A review of nanobody variants against GABARAPL2

The target was gamma-aminobutyric acid receptor-associated protein-like 2 (GABARAPL2).

Target sequence: MKWAFKEEHSLESRCQESSKIRSKYPDRIPVVVEKAPKSSIQDIDKRKFLVPSDLTVAQFMYIIRKRIQLPPEKAMFLFVNKVLPTTSSTMGAIYEEHKDEDGFLYIAYSGENTFGN

Starting nanobody, numbered sequentially rather than by an antibody scheme: QVQLQESGGGLVQPGGSLRLSCAASGFNISYSIMSWVRQAPEKGLEWVSTIYEDGDEIYYKDSVKGRFTVSRDNAKNTLYLQMNSLKPEDAAQYYCARTFGFDDDPKDIIILLRGQGTQVTVSS

Every structure and binding outcome here came from prediction, and none was measured.

The first step put asparagine in place of Phe102 in the binder's CDR3, and it likely won on binding against the starting design. The phenylalanine had rested against target Lys46, Phe49, Ile63 and Arg67, whereas asparagine only grazed Arg67. Binder Asp103 and Asp104 lost their salt bridges to Lys46 and Arg67, while binder Asp108 gained one to Arg67. The contacts alone did not explain the gain. This variant became the reference, the design on which further replacements were made and judged.

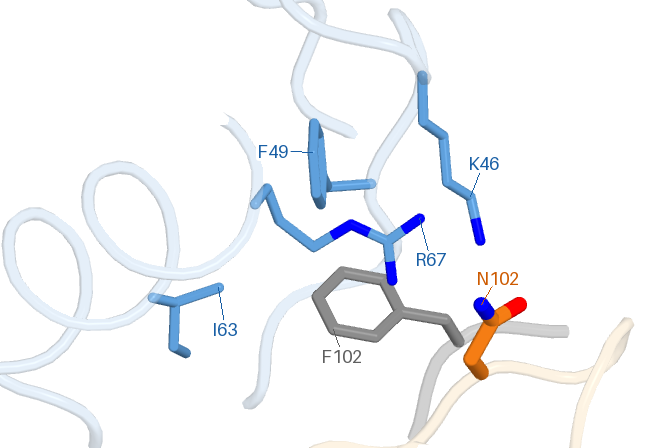
Asparagine in place of Phe102, with the old side chain gray, the new one orange, and target Lys46, Phe49, Ile63 and Arg67 blue. Each close-up shows one of several predicted models, with close polar atoms joined by dashes; the discussion ignores those that don't recur across predictions.

With tyrosine in place of Phe100 in CDR3, predicted affinity was about unchanged. The ring still lay against target Phe49, Pro52 and Ile63. Tyrosine added a hydrogen bond to the backbone of target Leu50, and binder Ile110 reached target Arg67. The new bond may only have repaid the cost of taking a hydroxyl out of water. Phe100 stayed.

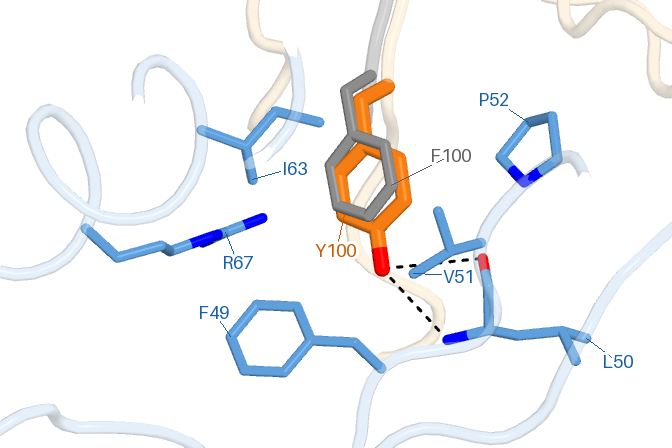
Tyrosine in place of Phe100, with target Phe49, Leu50, Val51, Pro52, Ile63 and Arg67.

The next variant carried aspartate in place of Glu53 in CDR2 and leucine in place of Asn102, and its computed binding was far weaker than the reference's. Glu53 had leaned on target Arg28 and formed a salt bridge with it. The variant could not be placed reliably on the target, and the loss could not be assigned to either replacement. Both were dropped.

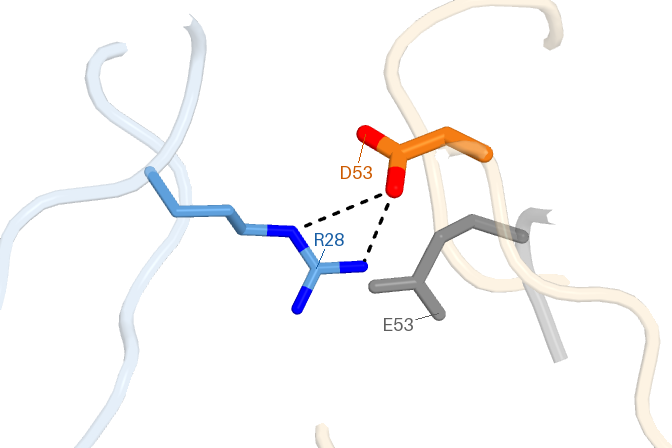
Aspartate in place of Glu53, with target Arg28.

Tryptophan in place of Asn102 left the nanobody a weaker binder in the prediction. Asparagine's light touch on target Arg67 gave way to an uncertain binding mode. The bulky indole may have suited this loop poorly, and Asn102 remained.

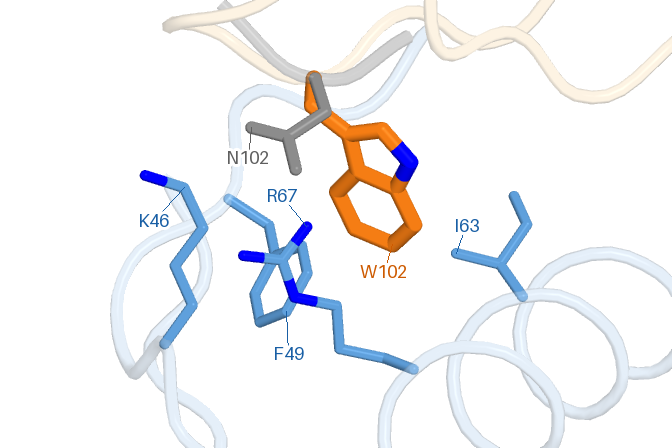
Tryptophan in place of Asn102, with target Lys46, Phe49, Ile63 and Arg67.

Against the reference, aspartate in place of Phe27 in CDR1 likely lost on binding by a wide margin. Phe27 had only brushed target Asp54, yet no dependable complex emerged without it. A carboxylate could have repelled Asp54, or the ring may have been needed to support the loop's shape. The replacement was discarded.

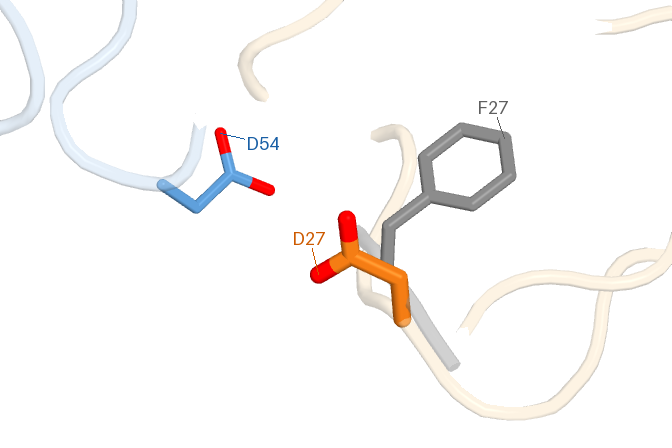
Aspartate in place of Phe27, laid onto the earlier design's pose, with target Asp54.

Predicted affinity improved with leucine in place of Ile33 in CDR1. In the reference, isoleucine had made no consistent target contact, and leucine only just reached target Arg28. So faint a contact explained little, although moving the side chain's branch point may have eased local packing. Leu33 entered the reference.

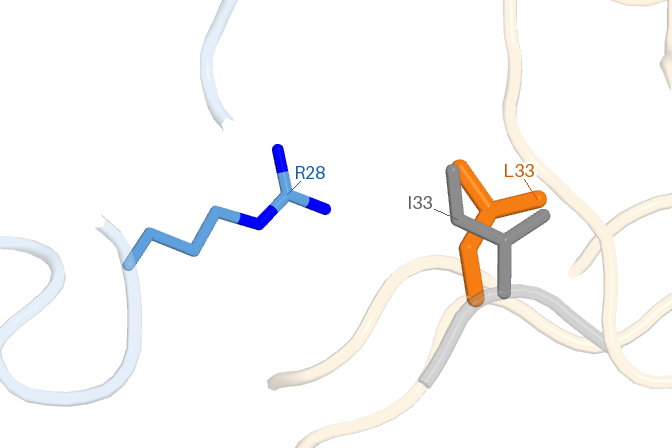
Leucine in place of Ile33, with target Arg28.

The variant with tryptophan in place of Gly101 in CDR3 was modelled to bind far more weakly than the reference. The glycine backbone had hydrogen-bonded to target Arg67, while the variant found no convincing position. The loop probably needed glycine's small size or backbone freedom, and Gly101 was kept.

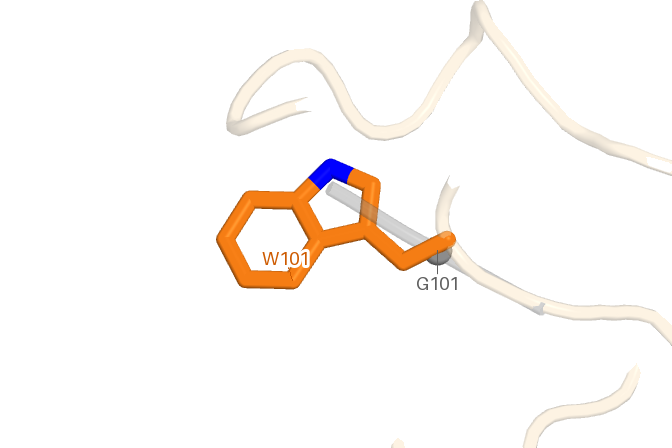
Tryptophan in place of Gly101, with no target residue near enough to draw.

Phenylalanine in place of Ile29 in CDR1 left a binder predicted to be about equally good. Neither side chain held a lasting contact with the target, which fitted a neutral exchange of hydrophobic residues. The reference did not change.

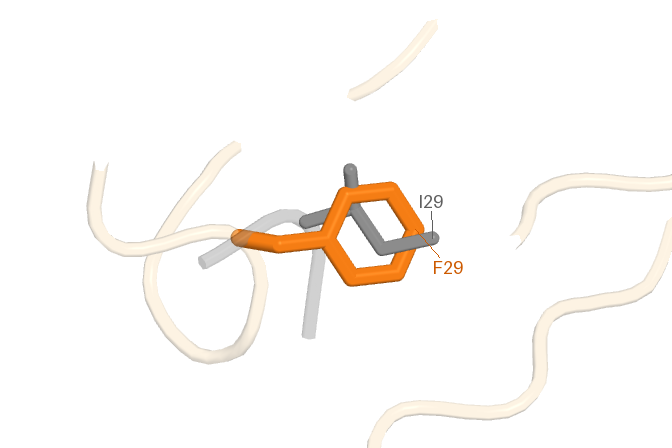
Phenylalanine in place of Ile29, with no target residue within drawing distance.

Alanine in place of Asn102 likely lost heavily on binding against the reference. Asparagine had skimmed target Lys46 and Arg67, but the binder now shifted and alanine met target Tyr62. Binder Asp108 switched its salt bridge from Arg67 to target Lys66, binder Leu112 left target Ile63, and binder Tyr31 gained a backbone hydrogen bond to target Arg28. Simply removing bulk thus seemed insufficient, and asparagine's polar amide may have helped set the loop's position. Alanine was not kept.

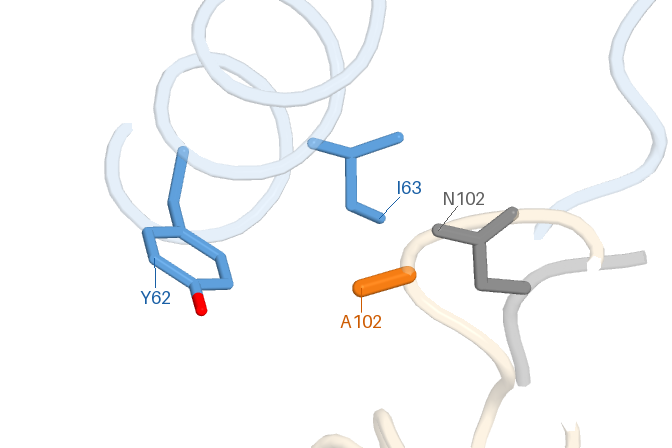
Alanine in place of Asn102, with the old binder laid onto the new pose beside target Tyr62 and Ile63.

With glutamate in place of Tyr31 in CDR1, computed affinity was greatly reduced. The tyrosine had sat against target Asp27, and the variant's placement was too uncertain to read. Repulsion between the two carboxylates was a plausible cause. The reference retained Tyr31.

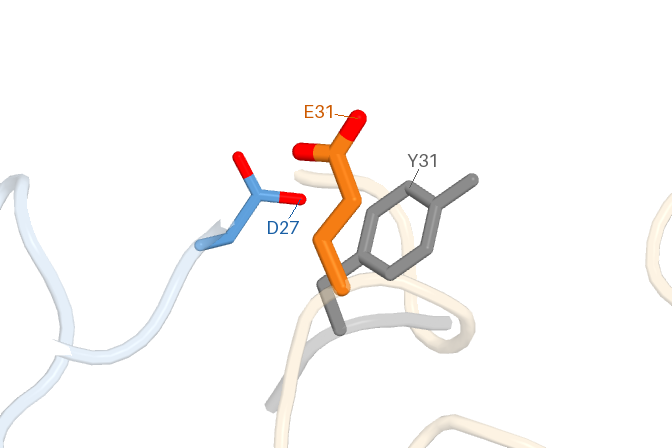
Glutamate in place of Tyr31, with target Asp27.

Aspartate in place of Glu53 was then assessed alone, and its predicted binding was weaker than the reference's. The salt bridge to target Arg28 survived, but the packing against that arginine disappeared, suggesting that glutamate's extra methylene mattered. Glu53 stayed. The earlier pairing with Leu102 had fallen further, so leucine probably added harm of its own, though the reference had since changed.

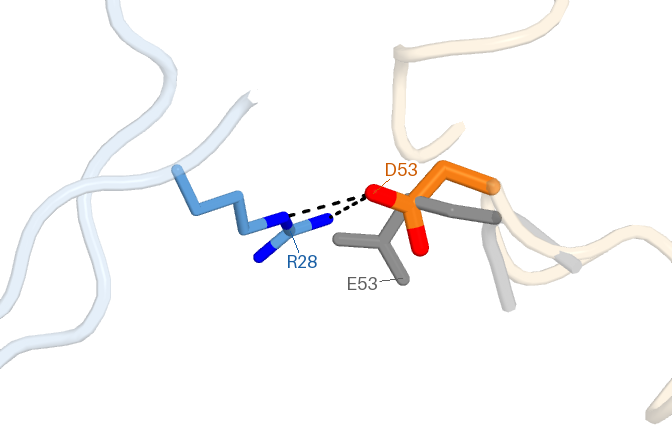
Aspartate in place of Glu53, beside target Arg28.

Restoring phenylalanine in place of Asn102 gave a binder expected to be weaker. The ring regained its contacts with target Lys46, Phe49, Ile63 and Arg67, where asparagine had merely grazed the two basic residues. As in the first step, broader contact here did not bring a better result, and Asn102 was retained.

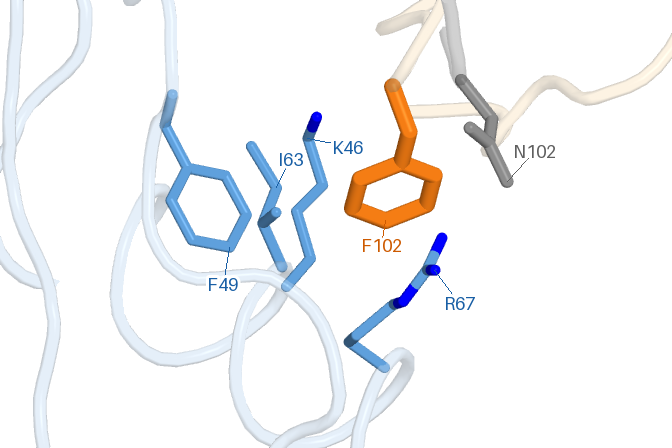
Phenylalanine in place of Asn102, with target Lys46, Phe49, Ile63 and Arg67.

Against the reference, glutamate in place of Ile110 in CDR3 likely won on binding. Isoleucine had lain against target Tyr62, Ile63 and Lys66. Glutamate kept the Ile63 contact and formed a salt bridge with target Arg67. The binder also shifted: its Gly101 made a backbone-to-backbone hydrogen bond with target Leu50, its Glu53 met target Tyr25, and its Leu112 traded target Ile63 for Pro52. An acid with a nonpolar stem appeared to suit this border between hydrophobic and basic surface. Glu110 was carried forward.

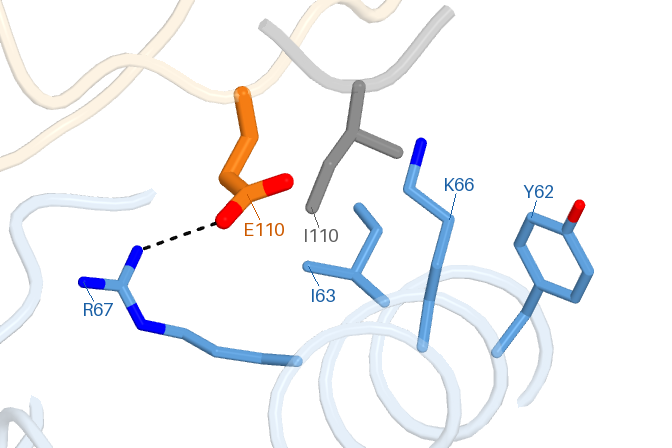
Glutamate in place of Ile110, with target Tyr62, Ile63, Lys66 and Arg67.

After a step combining phenylalanine in place of Ile29 with serine in place of Tyr31, predicted affinity improved. Position 29 still had no stable target contact, while serine stayed against target Asp27 and added a hydrogen bond to it. Since Phe29 alone had tied on an earlier reference, serine was the likelier contributor, although it was never tested by itself. Both joined the reference.

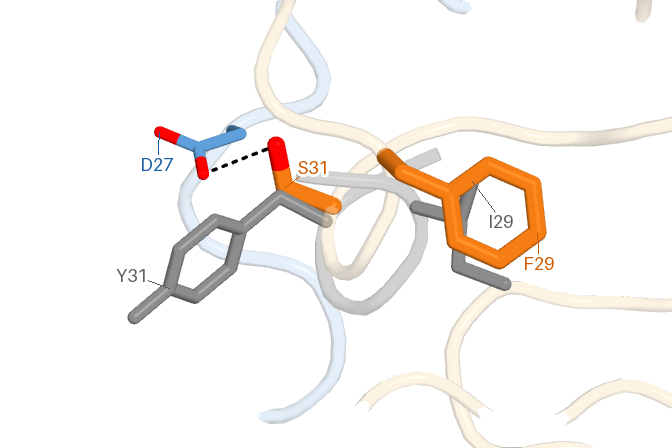
Serine in place of Tyr31 and phenylalanine in place of Ile29, with target Asp27.

For the variant with aspartate in place of Tyr52 in CDR2, modelled binding was stronger than the reference's. The tyrosine had contacted target Tyr25 and Arg28. Aspartate gave up Arg28 but remained against Tyr25 and hydrogen-bonded to it. That bond, and a negative charge near target Lys24 and Arg28, may have outweighed the lost ring. Asp52 was kept.

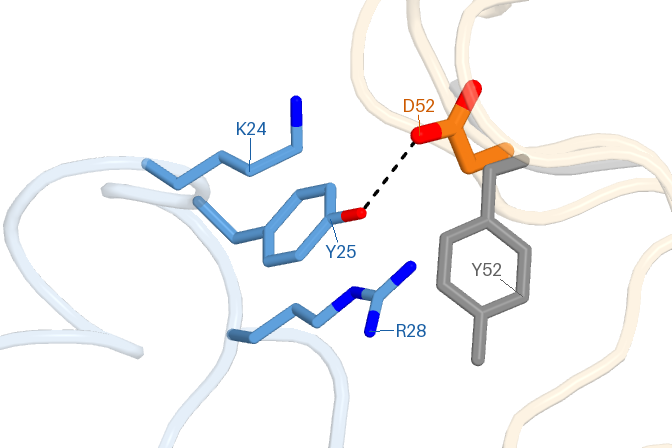
Aspartate in place of Tyr52, with target Lys24, Tyr25 and Arg28.

That variant was the best overall, differing from the start by Phe29, Ser31, Leu33, Asp52, Asn102 and Glu110. It was predicted to bind far better than the starting design, with a confidently modelled interface.

Final sequence: QVQLQESGGGLVQPGGSLRLSCAASGFNFSSSLMSWVRQAPEKGLEWVSTIDEDGDEIYYKDSVKGRFTVSRDNAKNTLYLQMNSLKPEDAAQYYCARTFGNDDDPKDIEILLRGQGTQVTVSS

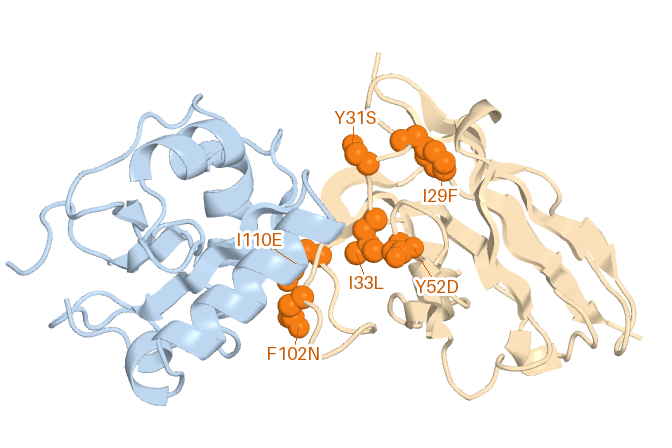
The whole final complex, with the target pale blue, the binder pale orange, and side chains that differ from the start as orange spheres.

Overall, the predictions favored a hydrophobic center ringed by acidic and small polar residues. Binder Phe100 supplied an aromatic ring against target Phe49, Leu50, Val51, Pro52, Phe60 and Ile63, and binder Leu112 lay against target Pro52 and Leu55. Binder Gly101 paired with the backbone of target Leu50.

Around that center, the binder's acids met the target's bases: Glu53 with Arg28, Asp56 with Lys24, Asp103 and Asp104 with Lys48, Asp108 with Lys46 and Arg67, and Glu110 with Lys66 and Arg67. Binder Arg98 paired with target Asp54. Of these binder positions, only 53 and 110 were varied, and glutamate was preferred at both. Binder Asp103 also sat near target Glu17, a possible repulsion that went untested.

Elsewhere on the binder, the predictions favored short hydrogen-bonding side chains at 31 and 52, leucine at 33, and asparagine over the nonpolar residues tried at 102. They argued against bulk at 101, a shorter acid at 53, and acids at 27 or 31, where the binder faced the target's own aspartates.